The starting design is an antibody Fv whose heavy chain (HC) and light chain (LC) sit across a strand and the C-terminal helix of a bacterial BrnT family toxin. All structures and binding outcomes described here are computed by a prediction model, not measured.

Target sequence: MEFEWNPDKAILNLEKHGVSFQEAATVFNDPLSVTFPDPDHSIGESRYVIIGLSSFGQILVIAHTDREGKIRIISARKATRKERKFYEEGS

Starting design: VH: EVQLVESGGGLVKPGGSLRLSCAASGFTISSHSMHWVRQTPEKRLEWVATINIRRNKTYFPDSVKGRFTISRDNAKNSLYLQMNSLRAEDTAVYYCARLSSDYGDGRQAAIDVWGQGTTVTVSS VL: DIVMTQTPLSLSVTPGQPASISCKSSQRLELSSGINILNWYLQKPGQSPQLLIYYVSNRDSGVPDRFSGSGSGTDFTLKISRVEAEDVGVYYCMQQLELPYTFGGGTKVEIK

Folding the sequences together gives this model.
Amino acid sequence: MEFEWNPDKAILNLEKHGVSFQEAATVFNDPLSVTFPDPDHSIGESRYVIIGLSSFGQILVIAHTDREGKIRIISARKATRKERKFYEEGS
Amino acid sequence: EVQLVESGGGLVKPGGSLRLSCAASGFTISSHSMHWVRQTPEKRLEWVATINIRRNKTYFPDSVKGRFTISRDNAKNSLYLQMNSLRAEDTAVYYCARLSSDYGDGRQAAIDVWGQGTTVTVSS
Amino acid sequence: DIVMTQTPLSLSVTPGQPASISCKSSQRLELSSGINILNWYLQKPGQSPQLLIYYVSNRDSGVPDRFSGSGSGTDFTLKISRVEAEDVGVYYCMQQLELPYTFGGGTKVEIK
């Protein structure tokens, strides 16, 4: 599984949300993660949102797309209380 | 073929106890959150129990909390509902249900497979 | 608890005609990502419920394309473009956003 991202966006995301894209990438190994299609942002390429557990024990919400066979990470943040409950109670 | 088959229903007096079983085939029960949902004589559907993939996490609505327990035996690929202190309002068809888990896709986490149901009648 | 209200309680439909079922929730069903966790089930006579549509508009495998779902927030709709005899049964919406999971009261669809 290969990942890519814009390095400037990764820096801004870390400053804004306290989440590195390196940590975000680990969520894709969570077998209990839930992925949603995001049609409102799927212009020109399909965009998705994944909710899952990182290797550091954080439940994260990650926007991503498939780009030339790679997972492109767009943004990452900690799950809200509502999103955490959804993940924890559903899995 | 994915199947769930419930058993253990019957007629029981108020205050009594009953244990329902659900045998799973075509998938591994430990890889899914599992649920019990009941259908009243008025045809209303009511969720009554969940056991998530982490076996120490179980959930119940207030209507049955403290009276029902849910468990699974991964070696027998089976789910159980222990019902105690039964009341007339517990009369229903009880369904075992699976939350989908598509490891390759991850797009589908919905209750997708239901058993045929087992009837519980609580009457004097 | 999130209350799910379905209308109508029953429909009597001429074969080949459309049908529309409304489901309204007492709270918004969306996560902050905008995804609404609302499913539709069909219970045919003598059978257990079966999944038709998950997350508002995604048809389960094998569900004919005459079934479609739409809506967001608190208002959701299931449509059958041309009702067939095999579509007879009771339709339920369900919120799967938070426990306790709750169902609508059901809509009975009959052929007249």

Numbering is sequential along each chain. In CDR-L1, LC Leu31, Ile35 and Ile37 gather around target Phe36 on the strand, and LC Leu31 also reaches target Glu83 and Phe86 on the helix. LC Leu97 and Leu99 rest against target Lys82 and Glu89, respectively. The HC holds the target's terminal Gly90 and Ser91, while its CDR-H3 extends to target Pro31 and Val34. This design is the current lead until another improves on it.

The first design carries HC p.Ala109Trp in CDR-H3, and computed binding stays about level. Alanine lies against target Val34; tryptophan keeps that contact and also reaches target Gly90 and Ser91. The extra surface brings no evident benefit, so alanine stays.

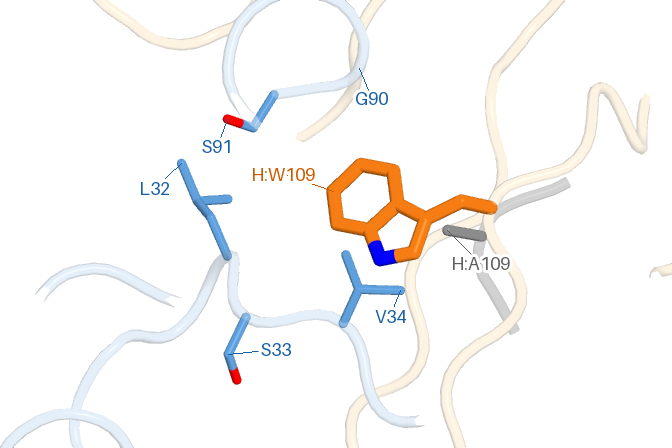
HC p.Ala109Trp beside target Val34, Gly90 and Ser91, with the old side chain in gray, the new one in orange and target residues in blue. Only one of the repeated predictions is pictured each time, with dashes for its possible hydrogen bonds; some don't hold up in repeat predictions, and the text doesn't count them.

With LC p.Leu31Phe, predicted affinity is essentially unchanged. Either side chain meets target Phe36, Glu83 and Phe86. With the ring present, however, LC Glu30 loses its backbone hydrogen bond to target Lys82, and LC Ile37 leaves target Phe86. The site seems to admit more bulk without rewarding it, and leucine remains.

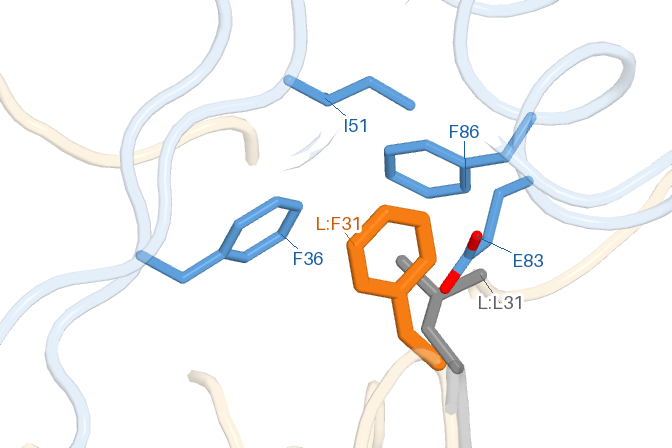
LC p.Leu31Phe among target Phe36, Ile51, Glu83 and Phe86.

Combining HC p.Ser33His, HC p.Ile53Tyr and LC p.Glu98His makes the design far less likely to bind, by the model. In the current lead, HC Ser33 in CDR-H1 hydrogen-bonds to the backbone of target Gly90. HC Ile53 in CDR-H2 contacts target Leu32 and pairs backbones with target Ser91, while LC Glu98 grazes target Glu89. The variant cannot be placed reliably and is dropped. Rings may crowd the target's terminus, but no single substitution can be blamed.

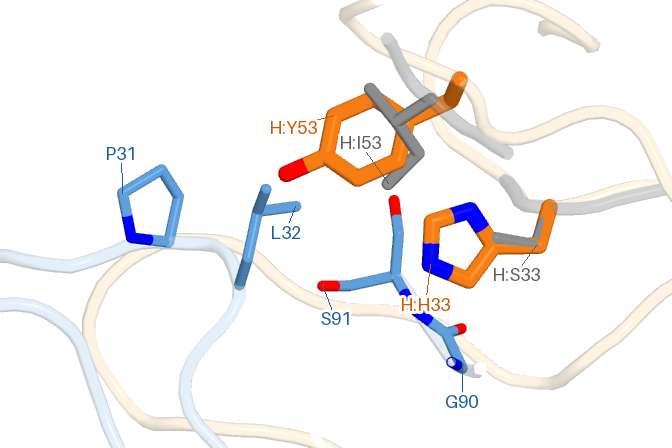
HC p.Ser33His and p.Ile53Tyr, overlaid on the earlier pose, near target Leu32, Gly90 and Ser91.

LC p.Glu98Tyr, in CDR-L3, leaves computed binding much as it is. Glutamate's marginal contact with target Glu89 gives way to packing and a hydrogen bond with target Lys82. Meanwhile LC Leu31 loses contact with target Phe86, which may offset the gain. The substitution is not kept.

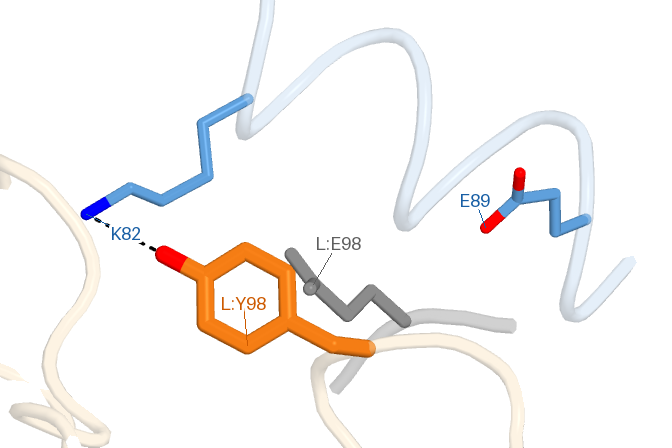
LC p.Glu98Tyr with target Lys82 and Glu89.

After LC p.Ser33His in CDR-L1, predicted affinity rises, and this design becomes the current lead. Serine rests against target Val49, whereas histidine has no persistent partner on the target. The contacts do not explain the improvement.

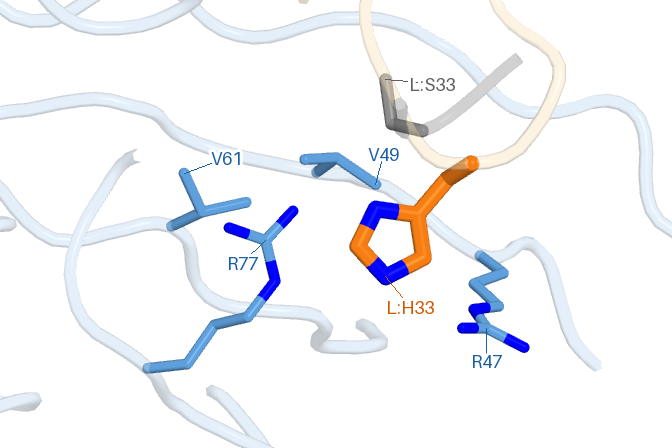
LC p.Ser33His with target Arg47, Val49, Val61 and Arg77.

The next design joins LC p.Leu29Val, p.Leu31Phe and p.His33Ala, and computed binding goes down. LC positions 29 and 33 make no lasting target contact before or after. LC Phe31 adds target Ile51 but gives up Lys82, and hydrogen bonds from LC Glu30 to target Lys82 and from LC Ser32 to target Glu83 disappear. A shifted loop or removal of the histidine could be responsible, but the effects are not separable. None is retained.

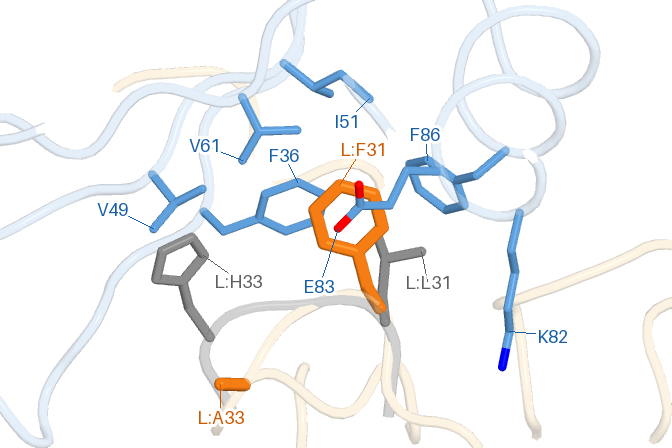
LC p.Leu31Phe and p.His33Ala with target Phe36, Val49, Ile51, Lys82, Glu83 and Phe86.

When HC p.Ser33His, HC p.Ile53His and LC p.Tyr101Leu come together, predicted affinity falls sharply. The histidines still meet target Gly90 and Leu32, but the hydrogen bonds to the backbone of target Gly90 and Ser91 are gone. HC Asn52 also loses its packing against target Ser91, and LC position 101 its faint contact with target Glu89 and Gly90. This rejected design suggests that packing alone cannot replace hydrogen bonding at the terminus.

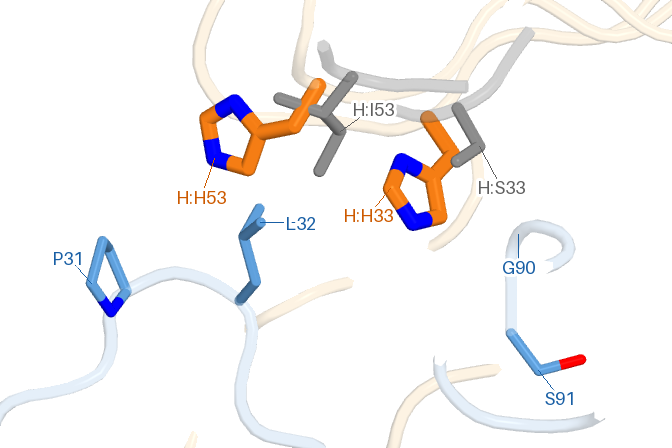
HC p.Ser33His and p.Ile53His beside target Pro31, Leu32, Gly90 and Ser91.

A design with HC p.Tyr103Arg in CDR-H3 is about as likely to bind as the current lead, by the model. Tyrosine only brushes target Pro31 here. Arginine, a long and flexible donor, hydrogen-bonds to the backbone of target Phe28 and Asp30 and to target Ser33, against which it also packs. The cost of ordering and desolvating it may cancel those bonds, and the current lead stands.

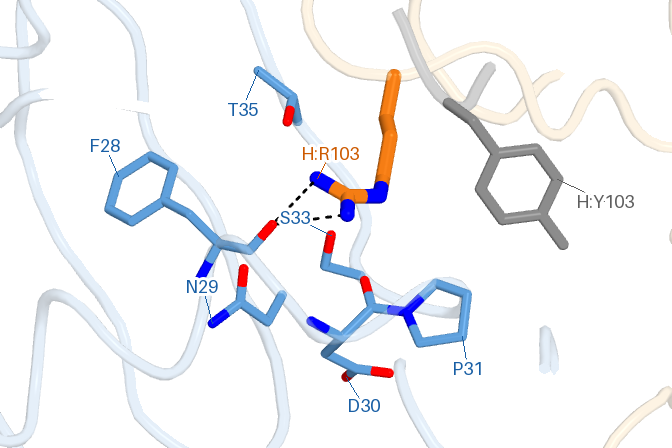
HC p.Tyr103Arg near target Phe28, Asp30, Pro31 and Ser33, with the old binder overlaid on the new pose.

LC p.Leu31Asp sends computed binding steeply down. Leucine bridges target Phe36 on the strand and Lys82, Glu83 and Phe86 on the helix; with aspartate, the model finds no dependable arrangement. A short, charged side chain probably pays heavily for burial beside aromatic rings, and leucine is kept.

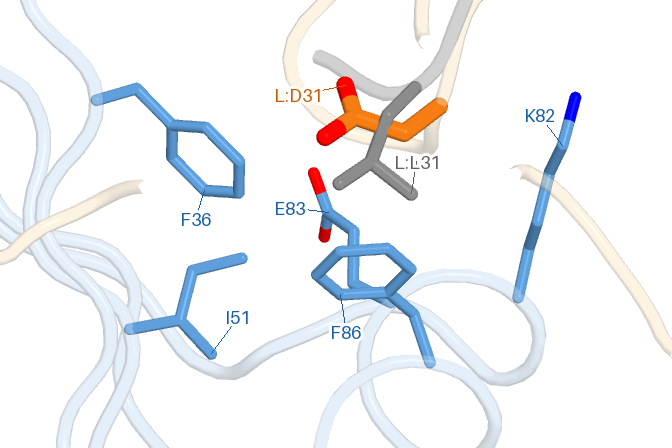
LC p.Leu31Asp, overlaid on the earlier pose, among target Phe36, Ile51, Lys82, Glu83 and Phe86.

For HC p.Tyr59Phe in CDR-H2, predicted affinity holds steady. Both rings lie against target Glu89, which suggests that the hydroxyl contributes little. The current lead is unchanged.

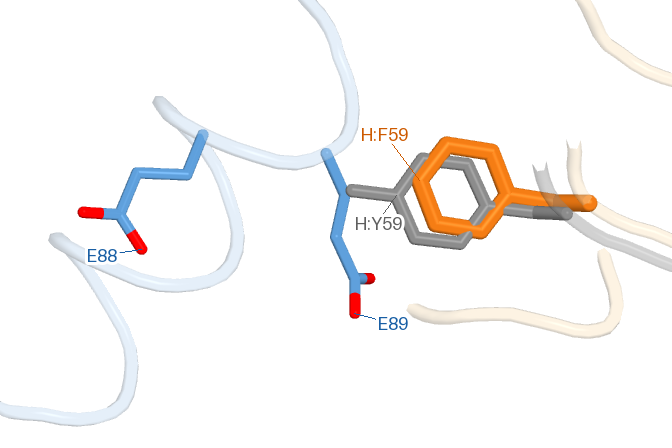
HC p.Tyr59Phe beside target Glu88 and Glu89.

In the same loop, HC p.Asn52Pro makes the design less likely to bind, by the model. Asparagine sits against target Ser91, whereas proline only skims target Glu88, Glu89 and Ser91, although HC Ile53 gains packing with that serine. Proline restricts the backbone and cannot donate hydrogen bonds, either of which may suit this polar site poorly. Asparagine stays.

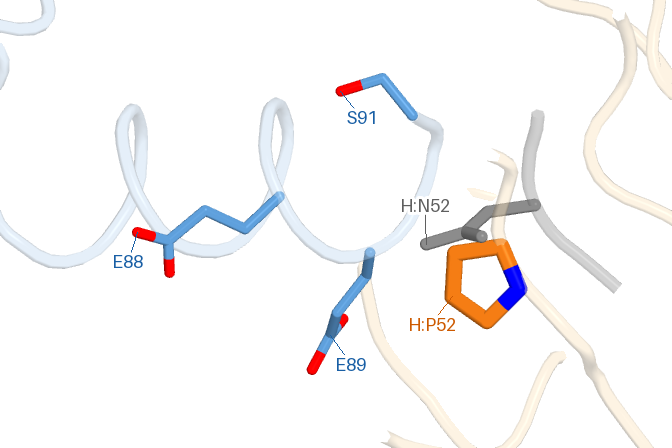
HC p.Asn52Pro near target Glu88, Glu89 and Ser91.

With HC p.Arg107Gln in CDR-H3, computed binding hardly moves. Arginine has no stable target contact, and glutamine only grazes target Ser33 and Thr35. The position appears peripheral, and the substitution is left behind.

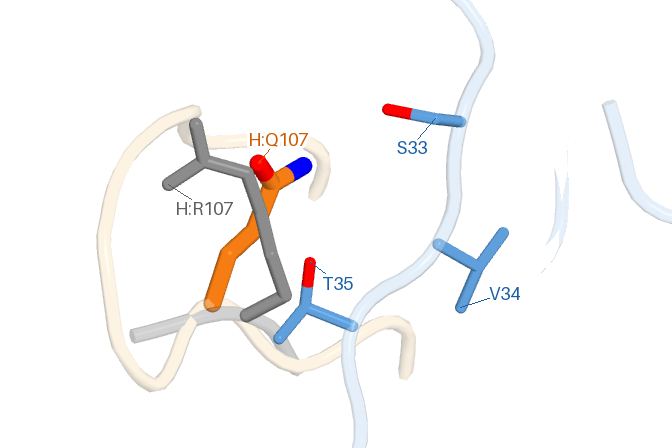
HC p.Arg107Gln alongside target Ser33, Val34 and Thr35.

HC p.Leu99Asn, also in CDR-H3, raises predicted affinity and is carried forward. Leucine presses against target Gly90, which asparagine scarcely reaches. The gains appear elsewhere: HC Gln108 now hydrogen-bonds to the backbone of target Ser33 and Thr35, and LC Leu31 meets target Ile51. The smaller, polar residue may let the binder settle more closely along the strand.

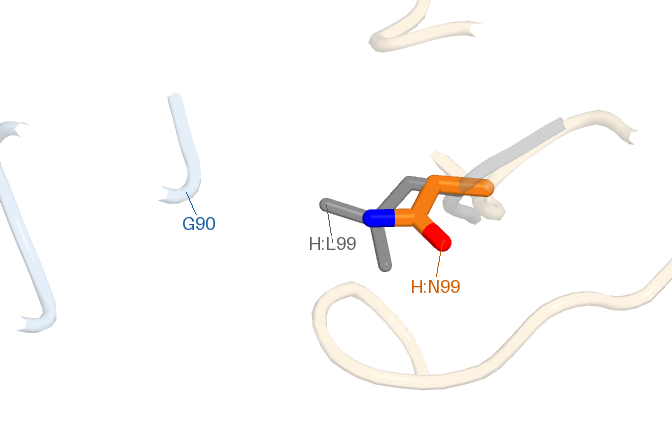
HC p.Leu99Asn beside target Gly90.

Together, HC p.Ile53Val, p.Ser101Lys and p.Gln108Thr leave computed binding about the same. Valine preserves the contacts with target Leu32 and Ser91, and lysine brushes target Pro31 where serine has no regular partner. Threonine loses glutamine's bonds to target Ser33 and Thr35 and its packing with Val34, while LC Leu31 leaves target Ile51. Those contacts may therefore be dispensable, or compensated here. The set is not adopted.

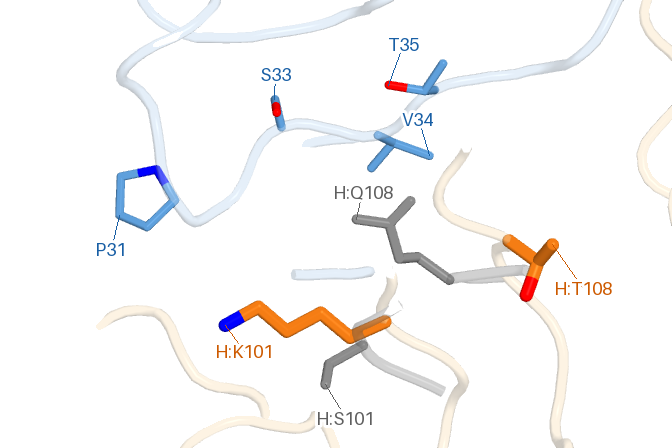
HC p.Gln108Thr and p.Ser101Lys with target Pro31, Ser33, Val34 and Thr35.

With HC p.Ser33Thr, p.Ile53Leu and p.Tyr103Arg, computed binding goes up, and all three enter the current lead. Threonine keeps the hydrogen bond to target Gly90, and leucine keeps both the packing with target Leu32 and the backbone pairing with Ser91. Tyrosine, which in the preceding lead packs against target Pro31 and bonds to its backbone, gives way to arginine bonding to the target's Asp30 backbone and Ser33. HC Arg54 gains a bond to the backbone of target Glu88. Arginine alone makes no clear difference in an earlier lead, so the credit belongs to the combination.

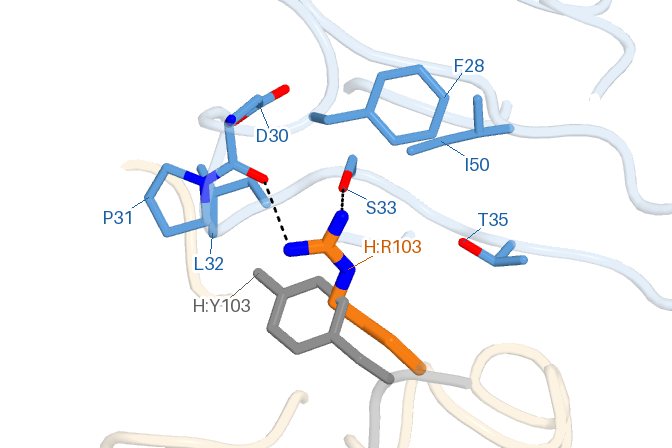
HC p.Tyr103Arg among target Phe28, Asp30, Pro31, Leu32 and Ser33.

LC p.Leu99Ile in CDR-L3 has no appreciable effect on predicted affinity. Both isomers rest against target Glu89, so the branching seems unimportant, and leucine remains.

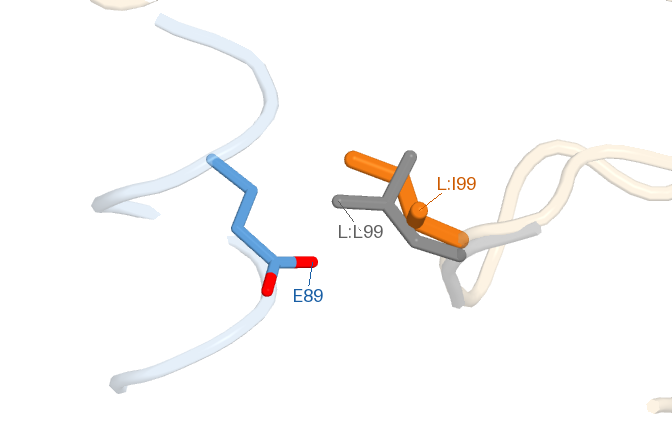
LC p.Leu99Ile beside target Glu89.

The best design overall carries LC p.Ser33His with HC p.Ser33Thr, p.Ile53Leu, p.Leu99Asn and p.Tyr103Arg. By the model, it is far more likely to bind than the starting design, and its interface is predicted with confidence.

Final design: VH: EVQLVESGGGLVKPGGSLRLSCAASGFTISSHTMHWVRQTPEKRLEWVATINLRRNKTYFPDSVKGRFTISRDNAKNSLYLQMNSLRAEDTAVYYCARNSSDRGDGRQAAIDVWGQGTTVTVSS VL: DIVMTQTPLSLSVTPGQPASISCKSSQRLELSHGINILNWYLQKPGQSPQLLIYYVSNRDSGVPDRFSGSGSGTDFTLKISRVEAEDVGVYYCMQQLELPYTFGGGTKVEIK

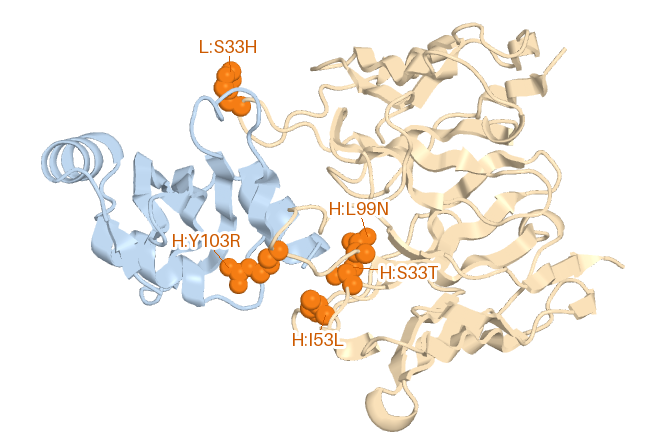
The whole final complex, with the target in pale blue, the binder in pale orange and side chains that differ from the start as orange spheres.

Against this target, the predictions favor a binder that covers the aromatic patch and hydrogen-bonds to the C-terminus. Target Phe36 and Phe86 suit hydrophobic partners, centered on LC Leu31 and supported by LC Ile35, Ile37 and Tyr55. At target Glu88 through Ser91, they favor a small hydroxyl side chain at HC 33, asparagine at HC 52 and an aliphatic residue at HC 53 that also covers target Leu32. In the final design, HC Asn52 and Arg54 both bond to the backbone at the helix end.

Asparagine at HC 99 and histidine at LC 33 are also favored, apparently through indirect effects. HC Arg103 and Gln108 supply polar contacts with the target's loop and strand, although added contacts alone often leave computed binding unchanged. The predictions argue against aspartate at LC 31, proline at HC 52, and rings introduced together at HC 33 and 53.